# Designing a minibinder against a cupin domain-containing protein

The target is a cupin domain-containing protein from Enterobacterales.

Target sequence: MWQDPETGYLRRHVSPGEMPVDLVSVELPANTAVPMPAISYVSRRQLIWVIEGTLTFEAGTSTYEMAAGDCLELGDPADCVFRNKTTQGCRYAVIVLRPA

Starting binder: MITRIIVEVNGRRYLVELEGERLFTPDEVREARSKLEILLRQLAGSSKRKRLAWMRRFLAQTFPAFAPSVRSLN

All structures and outcomes here are computed predictions, untested by experiment.

## The second helix and the target's Pro35–Gln46 stretch

The first variant, p.Phe58Gln, is expected to hurt badly. In the parent, the starting design, Phe58 rests against the target's Ile39 and Ser40. With glutamine there is no reliable docked arrangement, suggesting that this patch needs a large nonpolar partner.

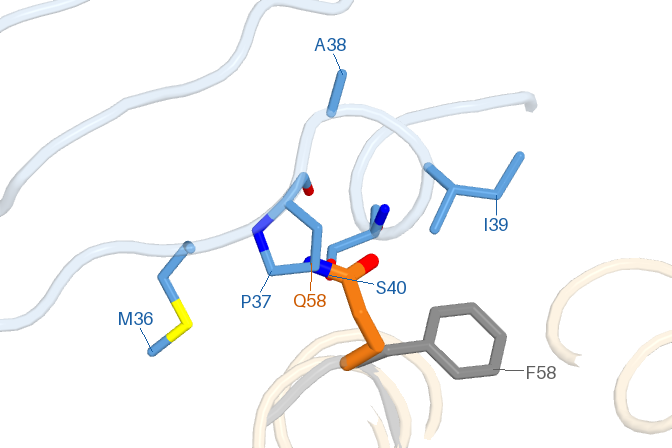
p.Phe58Gln overlaid on the parent's pose near target residues Met36 to Ser40, with the old side chain gray, the new one orange and target residues blue. Here and below, any dashes link polar atoms that lie close in one sampled model; only those that persist from model to model count as bonds in the text.

With p.Trp54Met, predicted affinity rises. Tryptophan lies against the target's Pro35 and Pro37; methionine keeps both and adds Met36, perhaps because a flexible chain follows this nonpolar surface more closely. Binder Arg57 trades a hydrogen bond to the target's Pro35 backbone for contact with Val34. This variant becomes the parent.

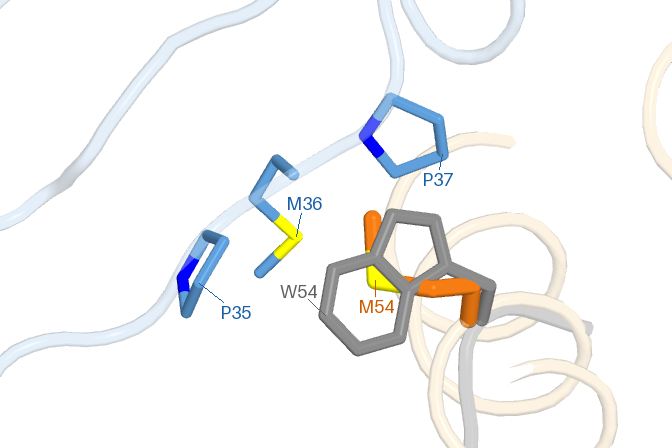
p.Trp54Met beside target Pro35, Met36 and Pro37.

Next, p.Gln61Pro is expected to hurt. The binder's Gln61 hydrogen-bonds to target Arg11 and Gln46 and sits against Ser40 and Tyr41. Proline has no polar side chain and only grazes the site, which probably explains the loss. The parent stays.

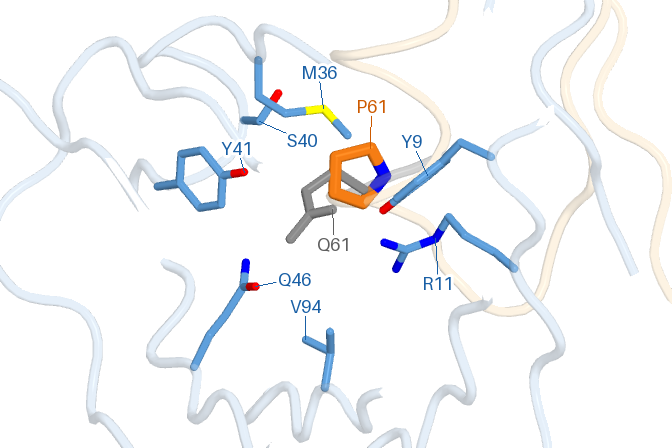
p.Gln61Pro near target Arg11, Ser40, Tyr41 and Gln46.

For p.Leu36Gly/p.Gln61Pro, predicted affinity rises sharply. Pro61 now settles against the target's Met36, Ser40 and Tyr41, and its backbone hydrogen-bonds to Gln46. Binder Lys35 and Arg57 gain hydrogen bonds to the target backbone, and Phe58 reaches target Pro37.

Since proline alone is unfavorable, the binder's Gly36 makes the difference in this pairing, although neither leucine nor glycine at that first-helix position steadily touches the target. Removing the side chain may let the helices reseat. Both changes go forward in the new parent.

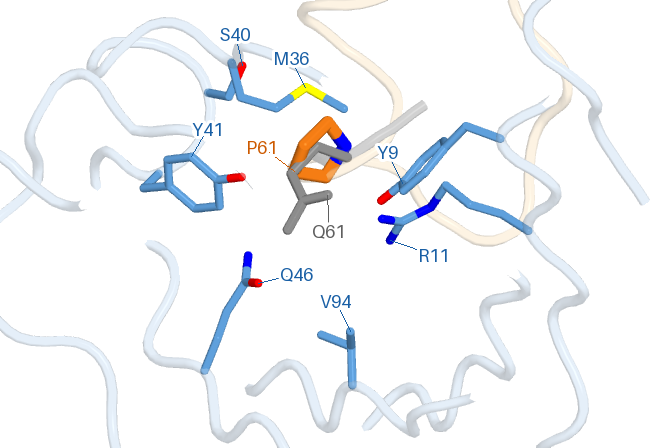
The p.Gln61Pro change of this pair, near target Met36, Ser40, Tyr41 and Gln46.

## The binder's strands and the loop at position 64

Predicted affinity holds steady with p.Ile6Thr/p.Leu18Val. These positions, on the binder's first and second strands, have no lasting target contact before or after. Binder Arg56 gains a salt bridge to target Glu6 without evident benefit, and the parent is kept.

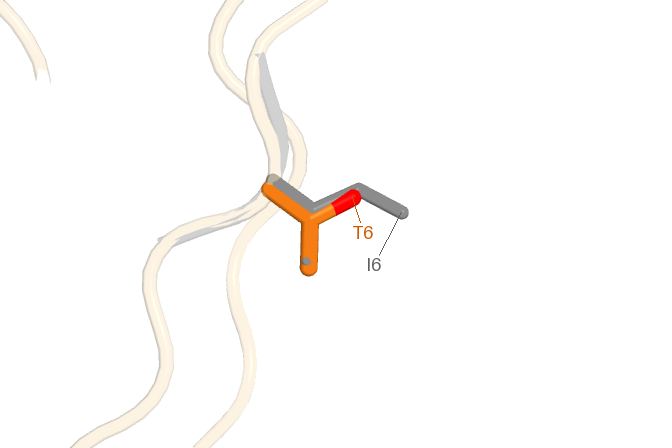
p.Ile6Thr, with no target residue close enough to draw.

The change p.Pro64Gln is expected to hurt considerably. Pro64, in the loop after the second helix, lies on the target's Asp22, Val24 and Val96. Glutamine hydrogen-bonds to Asp22 and touches His13 but leaves both valines. Giving up a rigid, nonpolar ring seems to cost more than the polar contact returns.

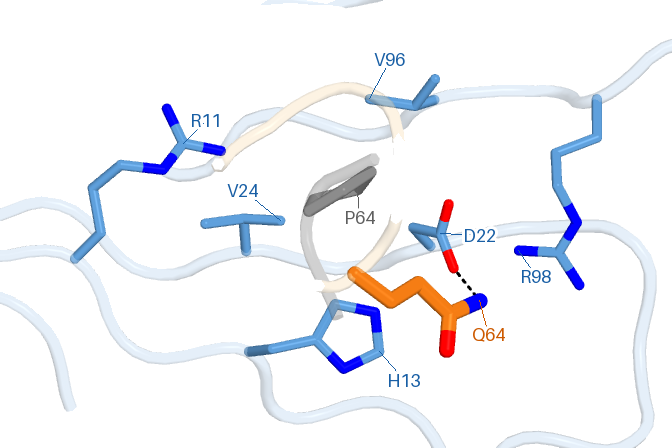
p.Pro64Gln near target His13, Asp22, Val24 and Val96.

Predicted affinity falls with p.Val16Ala/p.Ser69Ala. Neither strand position holds a target contact in either form, yet binder Lys35 loses its hydrogen bond to target Ile39, and Phe58 loses its hold on Pro37 and Ser40. The effect looks indirect and cannot be assigned to either change from this variant.

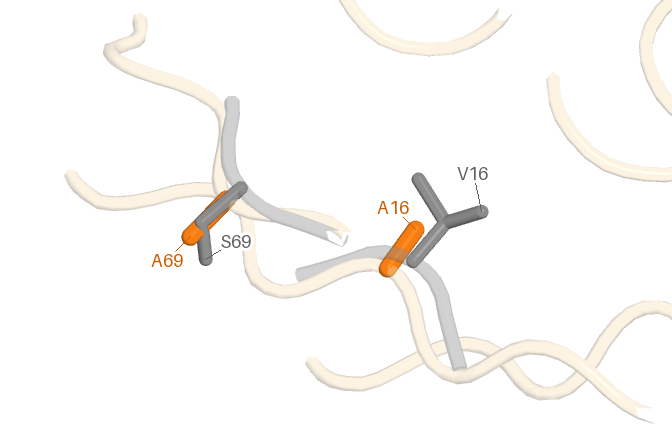
p.Val16Ala/p.Ser69Ala, with no target residue within drawing range.

The pair p.Val16Ala/p.Leu18Val brings a steep fall in predicted affinity. Both positions remain clear of the target, but Phe58 again slips from target Pro37 and Ser40, and Pro61 loses its bond to target Gln46. Smaller side chains on the second strand may support the binding helix less well.

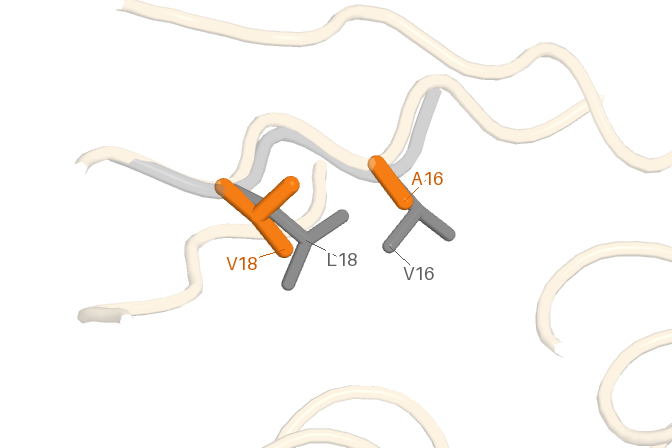
p.Val16Ala/p.Leu18Val, with no target residue nearby.

Alone, p.Leu18Val leaves predicted affinity about the same and alters no target contacts. That points to p.Val16Ala, by itself or in combination, as the source of the preceding loss. The parent keeps Leu18.

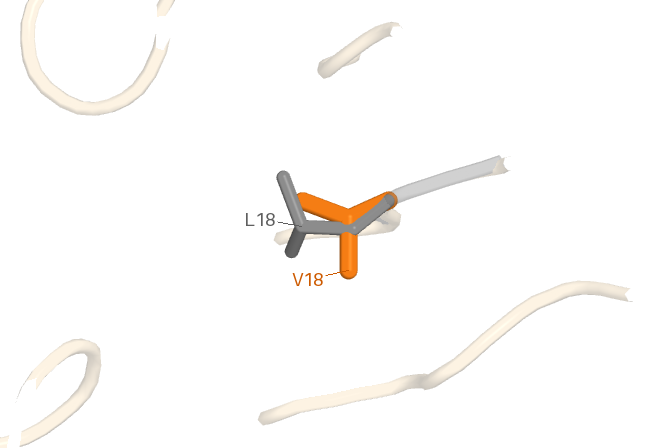
p.Leu18Val, with no target residue close enough to show.

## The second helix, its neighboring loop and the strands

The variant p.Pro61Thr/p.Thr62Asp is expected to hurt severely. Of proline's target partners, threonine keeps only Ser40. Asp62 forms a salt bridge with target Arg44 but lacks Thr62's hydrogen bond to the Ser40 backbone. The new charge pair apparently cannot replace the close fit, though the two changes' shares are unresolved.

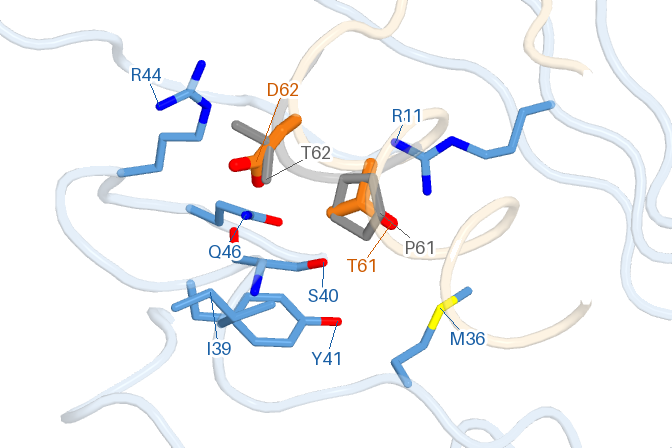
p.Pro61Thr/p.Thr62Asp near target Ser40, Tyr41, Arg44 and Gln46.

With p.Ile6Thr/p.Ser69Ala, predicted affinity scarcely moves, and the parent stands. Neither position engages the target, and the interface is undisturbed. Tolerance of Ala69 here adds to the suspicion on the binder's Ala16.

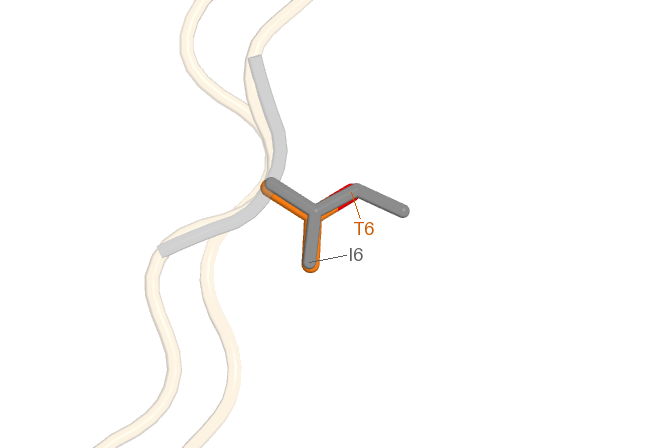
The p.Ile6Thr change of this pair, with no target residue in range.

Predicted affinity drops for p.Pro61Asn. Asparagine keeps contact with target Ser40 and hydrogen-bonds to Tyr41, but gives up Met36 and the backbone bond to Gln46. Binder Phe58 also shifts from target Pro37 to Ile39. In this parent, proline's compact shape seems to help seat the helix.

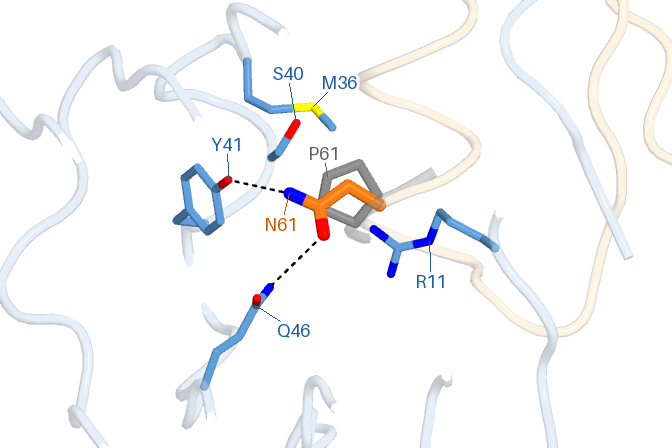
p.Pro61Asn near target Met36, Ser40, Tyr41 and Gln46.

The change p.Met54Tyr is expected neither to help nor to hurt. Methionine in this parent touches target Met36 and Pro37, whereas tyrosine lies on Pro35 and Pro37. Aromatic rings often stack well on prolines, and the exchange appears even. Met54 stays.

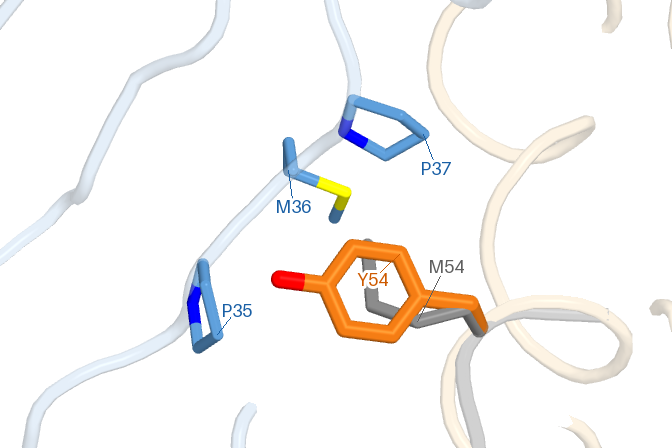
p.Met54Tyr beside target Pro35, Met36 and Pro37.

With p.Pro64Ile, predicted affinity falls a long way. Isoleucine retains the target's Asp22, Val24 and Val96 and adds contact and a backbone hydrogen bond with Arg11, while binder Ala60 leaves target Trp2. These contacts hardly explain the loss. As both polar and nonpolar replacements fare poorly, proline's restraint of the loop is probably what matters.

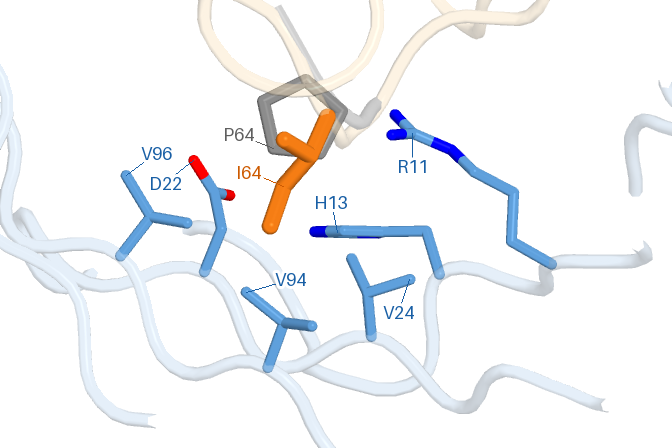
p.Pro64Ile near target Arg11, Asp22, Val24 and Val96.

## The target's N-terminal region and the central interface

On the third strand, p.Ala67Arg is expected to hurt greatly. Alanine sits against target Trp2; arginine keeps that contact and reaches Met1. Elsewhere, binder Lys35 loses its hydrogen bond to target Ile39, Arg57 leaves Val34 and Phe58 leaves Pro37. Accommodating a long, charged side chain may shift the whole binder.

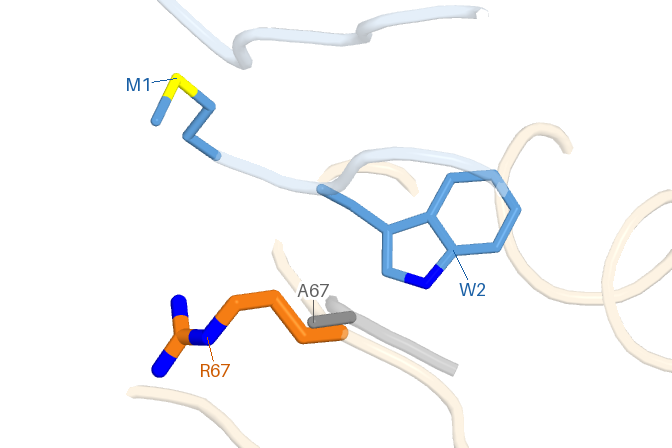
p.Ala67Arg beside target Met1 and Trp2.

Predicted affinity also falls heavily for p.Pro61Trp. Tryptophan keeps all of proline's target partners and extends to Leu74, Cys80 and Phe82. However, binder Phe58 loses target Pro37 and Ser40, and Lys35 its bond to Ile39. The bulky ring plausibly gains its own contacts at the expense of its neighbors' fit.

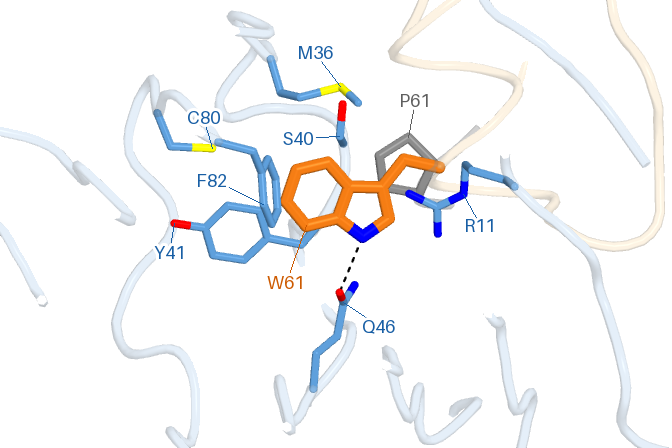
p.Pro61Trp near target Met36, Tyr41, Gln46, Cys80 and Phe82.

The combination p.Ile6Thr/p.Val16Ala is expected to hurt a great deal. Neither position contacts the target, yet Lys35 and Phe58 lose the same interactions as in the previous variant. Every variant carrying Ala16 has lowered predicted affinity, while its companion changes are tolerated without it. Binder Val16 therefore probably supports the fold, though it is never changed alone.

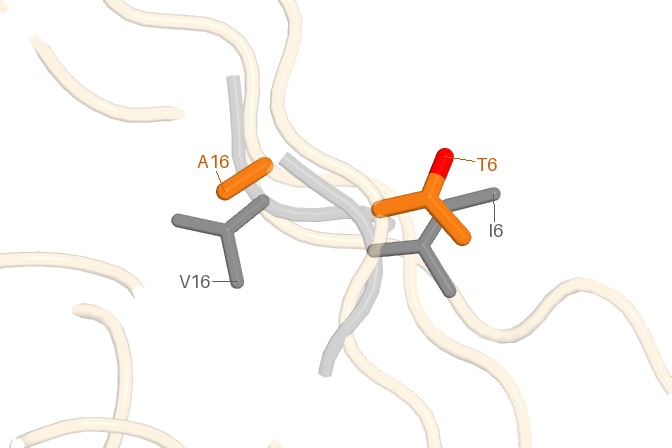
p.Ile6Thr/p.Val16Ala, with no target residue near enough to draw.

For p.Lys35Phe/p.Arg57Tyr, predicted affinity plunges, and no dependable binding mode emerges. In the parent, Lys35 hydrogen-bonds to the backbone of target Ile39 and Val42. Arg57 forms salt bridges with target Asp4 and Glu6 and bonds to the Pro35 backbone. Uncharged rings cannot reproduce that network, although either change could be responsible.

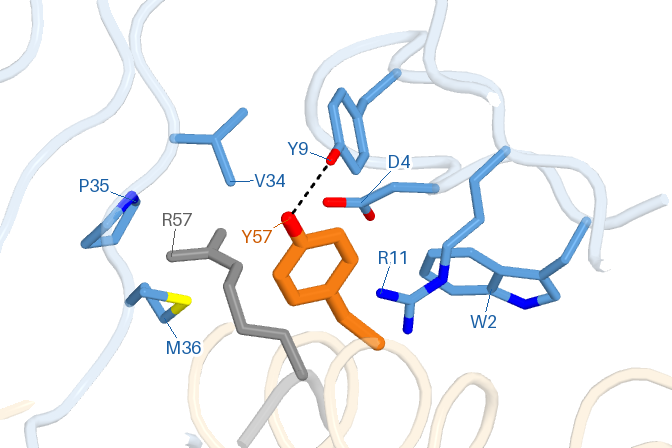
The p.Arg57Tyr change of this pair, near target Asp4, Val34, Pro35 and Met36.

Predicted affinity is essentially unchanged by p.Ala53Arg. Alanine only brushes target Glu6, whereas arginine forms a salt bridge with it, as binder Arg56 now does too. Glu6 already pairs with binder Arg57, so further positive charge may add little. The change is not kept.

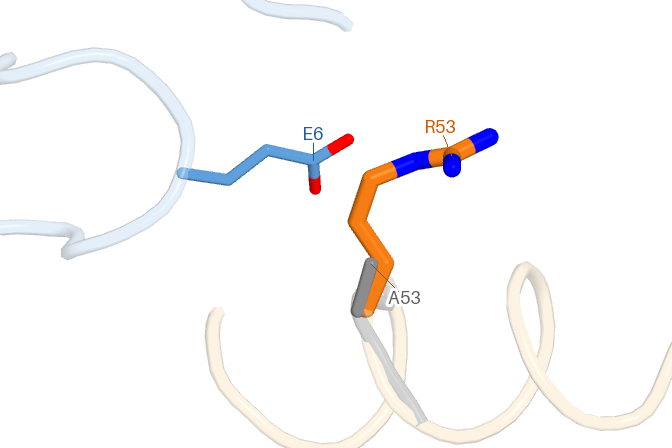
p.Ala53Arg beside target Glu6.

## What the target wants from a binder

The best design carries p.Leu36Gly/p.Trp54Met/p.Gln61Pro. Its predicted affinity is far above that of the start, and its interface is modelled with confidence.

Final binder: MITRIIVEVNGRRYLVELEGERLFTPDEVREARSKGEILLRQLAGSSKRKRLAMMRRFLAPTFPAFAPSVRSLN

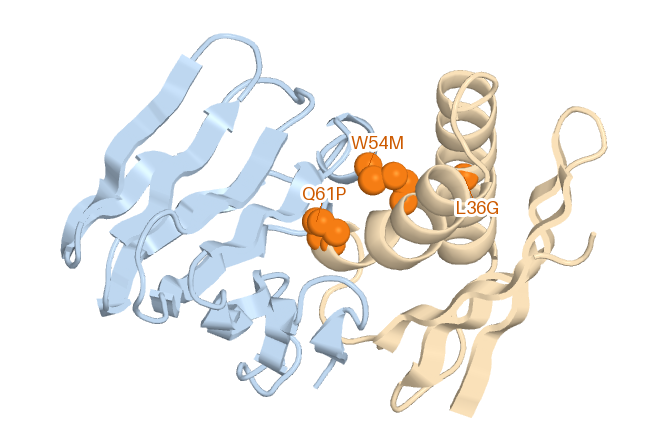
The final complex, with the target pale blue, the binder pale orange and side chains that differ from the start as orange spheres.

The predictions favor a second helix fitted closely to the target's Met36–Tyr41 surface. That means a large nonpolar residue at binder position 58, methionine or tyrosine at 54, and proline at 61 provided Gly36 accompanies it. Beyond the helix, they favor rigid Pro64 over target Val24 and Val96, and a small residue at binder position 67 beside target Trp2.

Around these, the modelled interface uses binder Arg57 against target Asp4 and Glu6, binder Glu31 against target Arg44, and hydrogen bonds from binder Lys35 and Thr62 to the target backbone. None of these is tested in isolation.

The predictions argue against glutamine at binder position 58, asparagine or tryptophan at 61, replacing Pro64, arginine at 67 and, probably, shrinking Val16. Binder positions 6, 18, 53 and 69 tolerate the changes tried. Extra contacts alone are no guide to predicted affinity here, particularly when they come with Lys35 and Phe58 slipping from their places.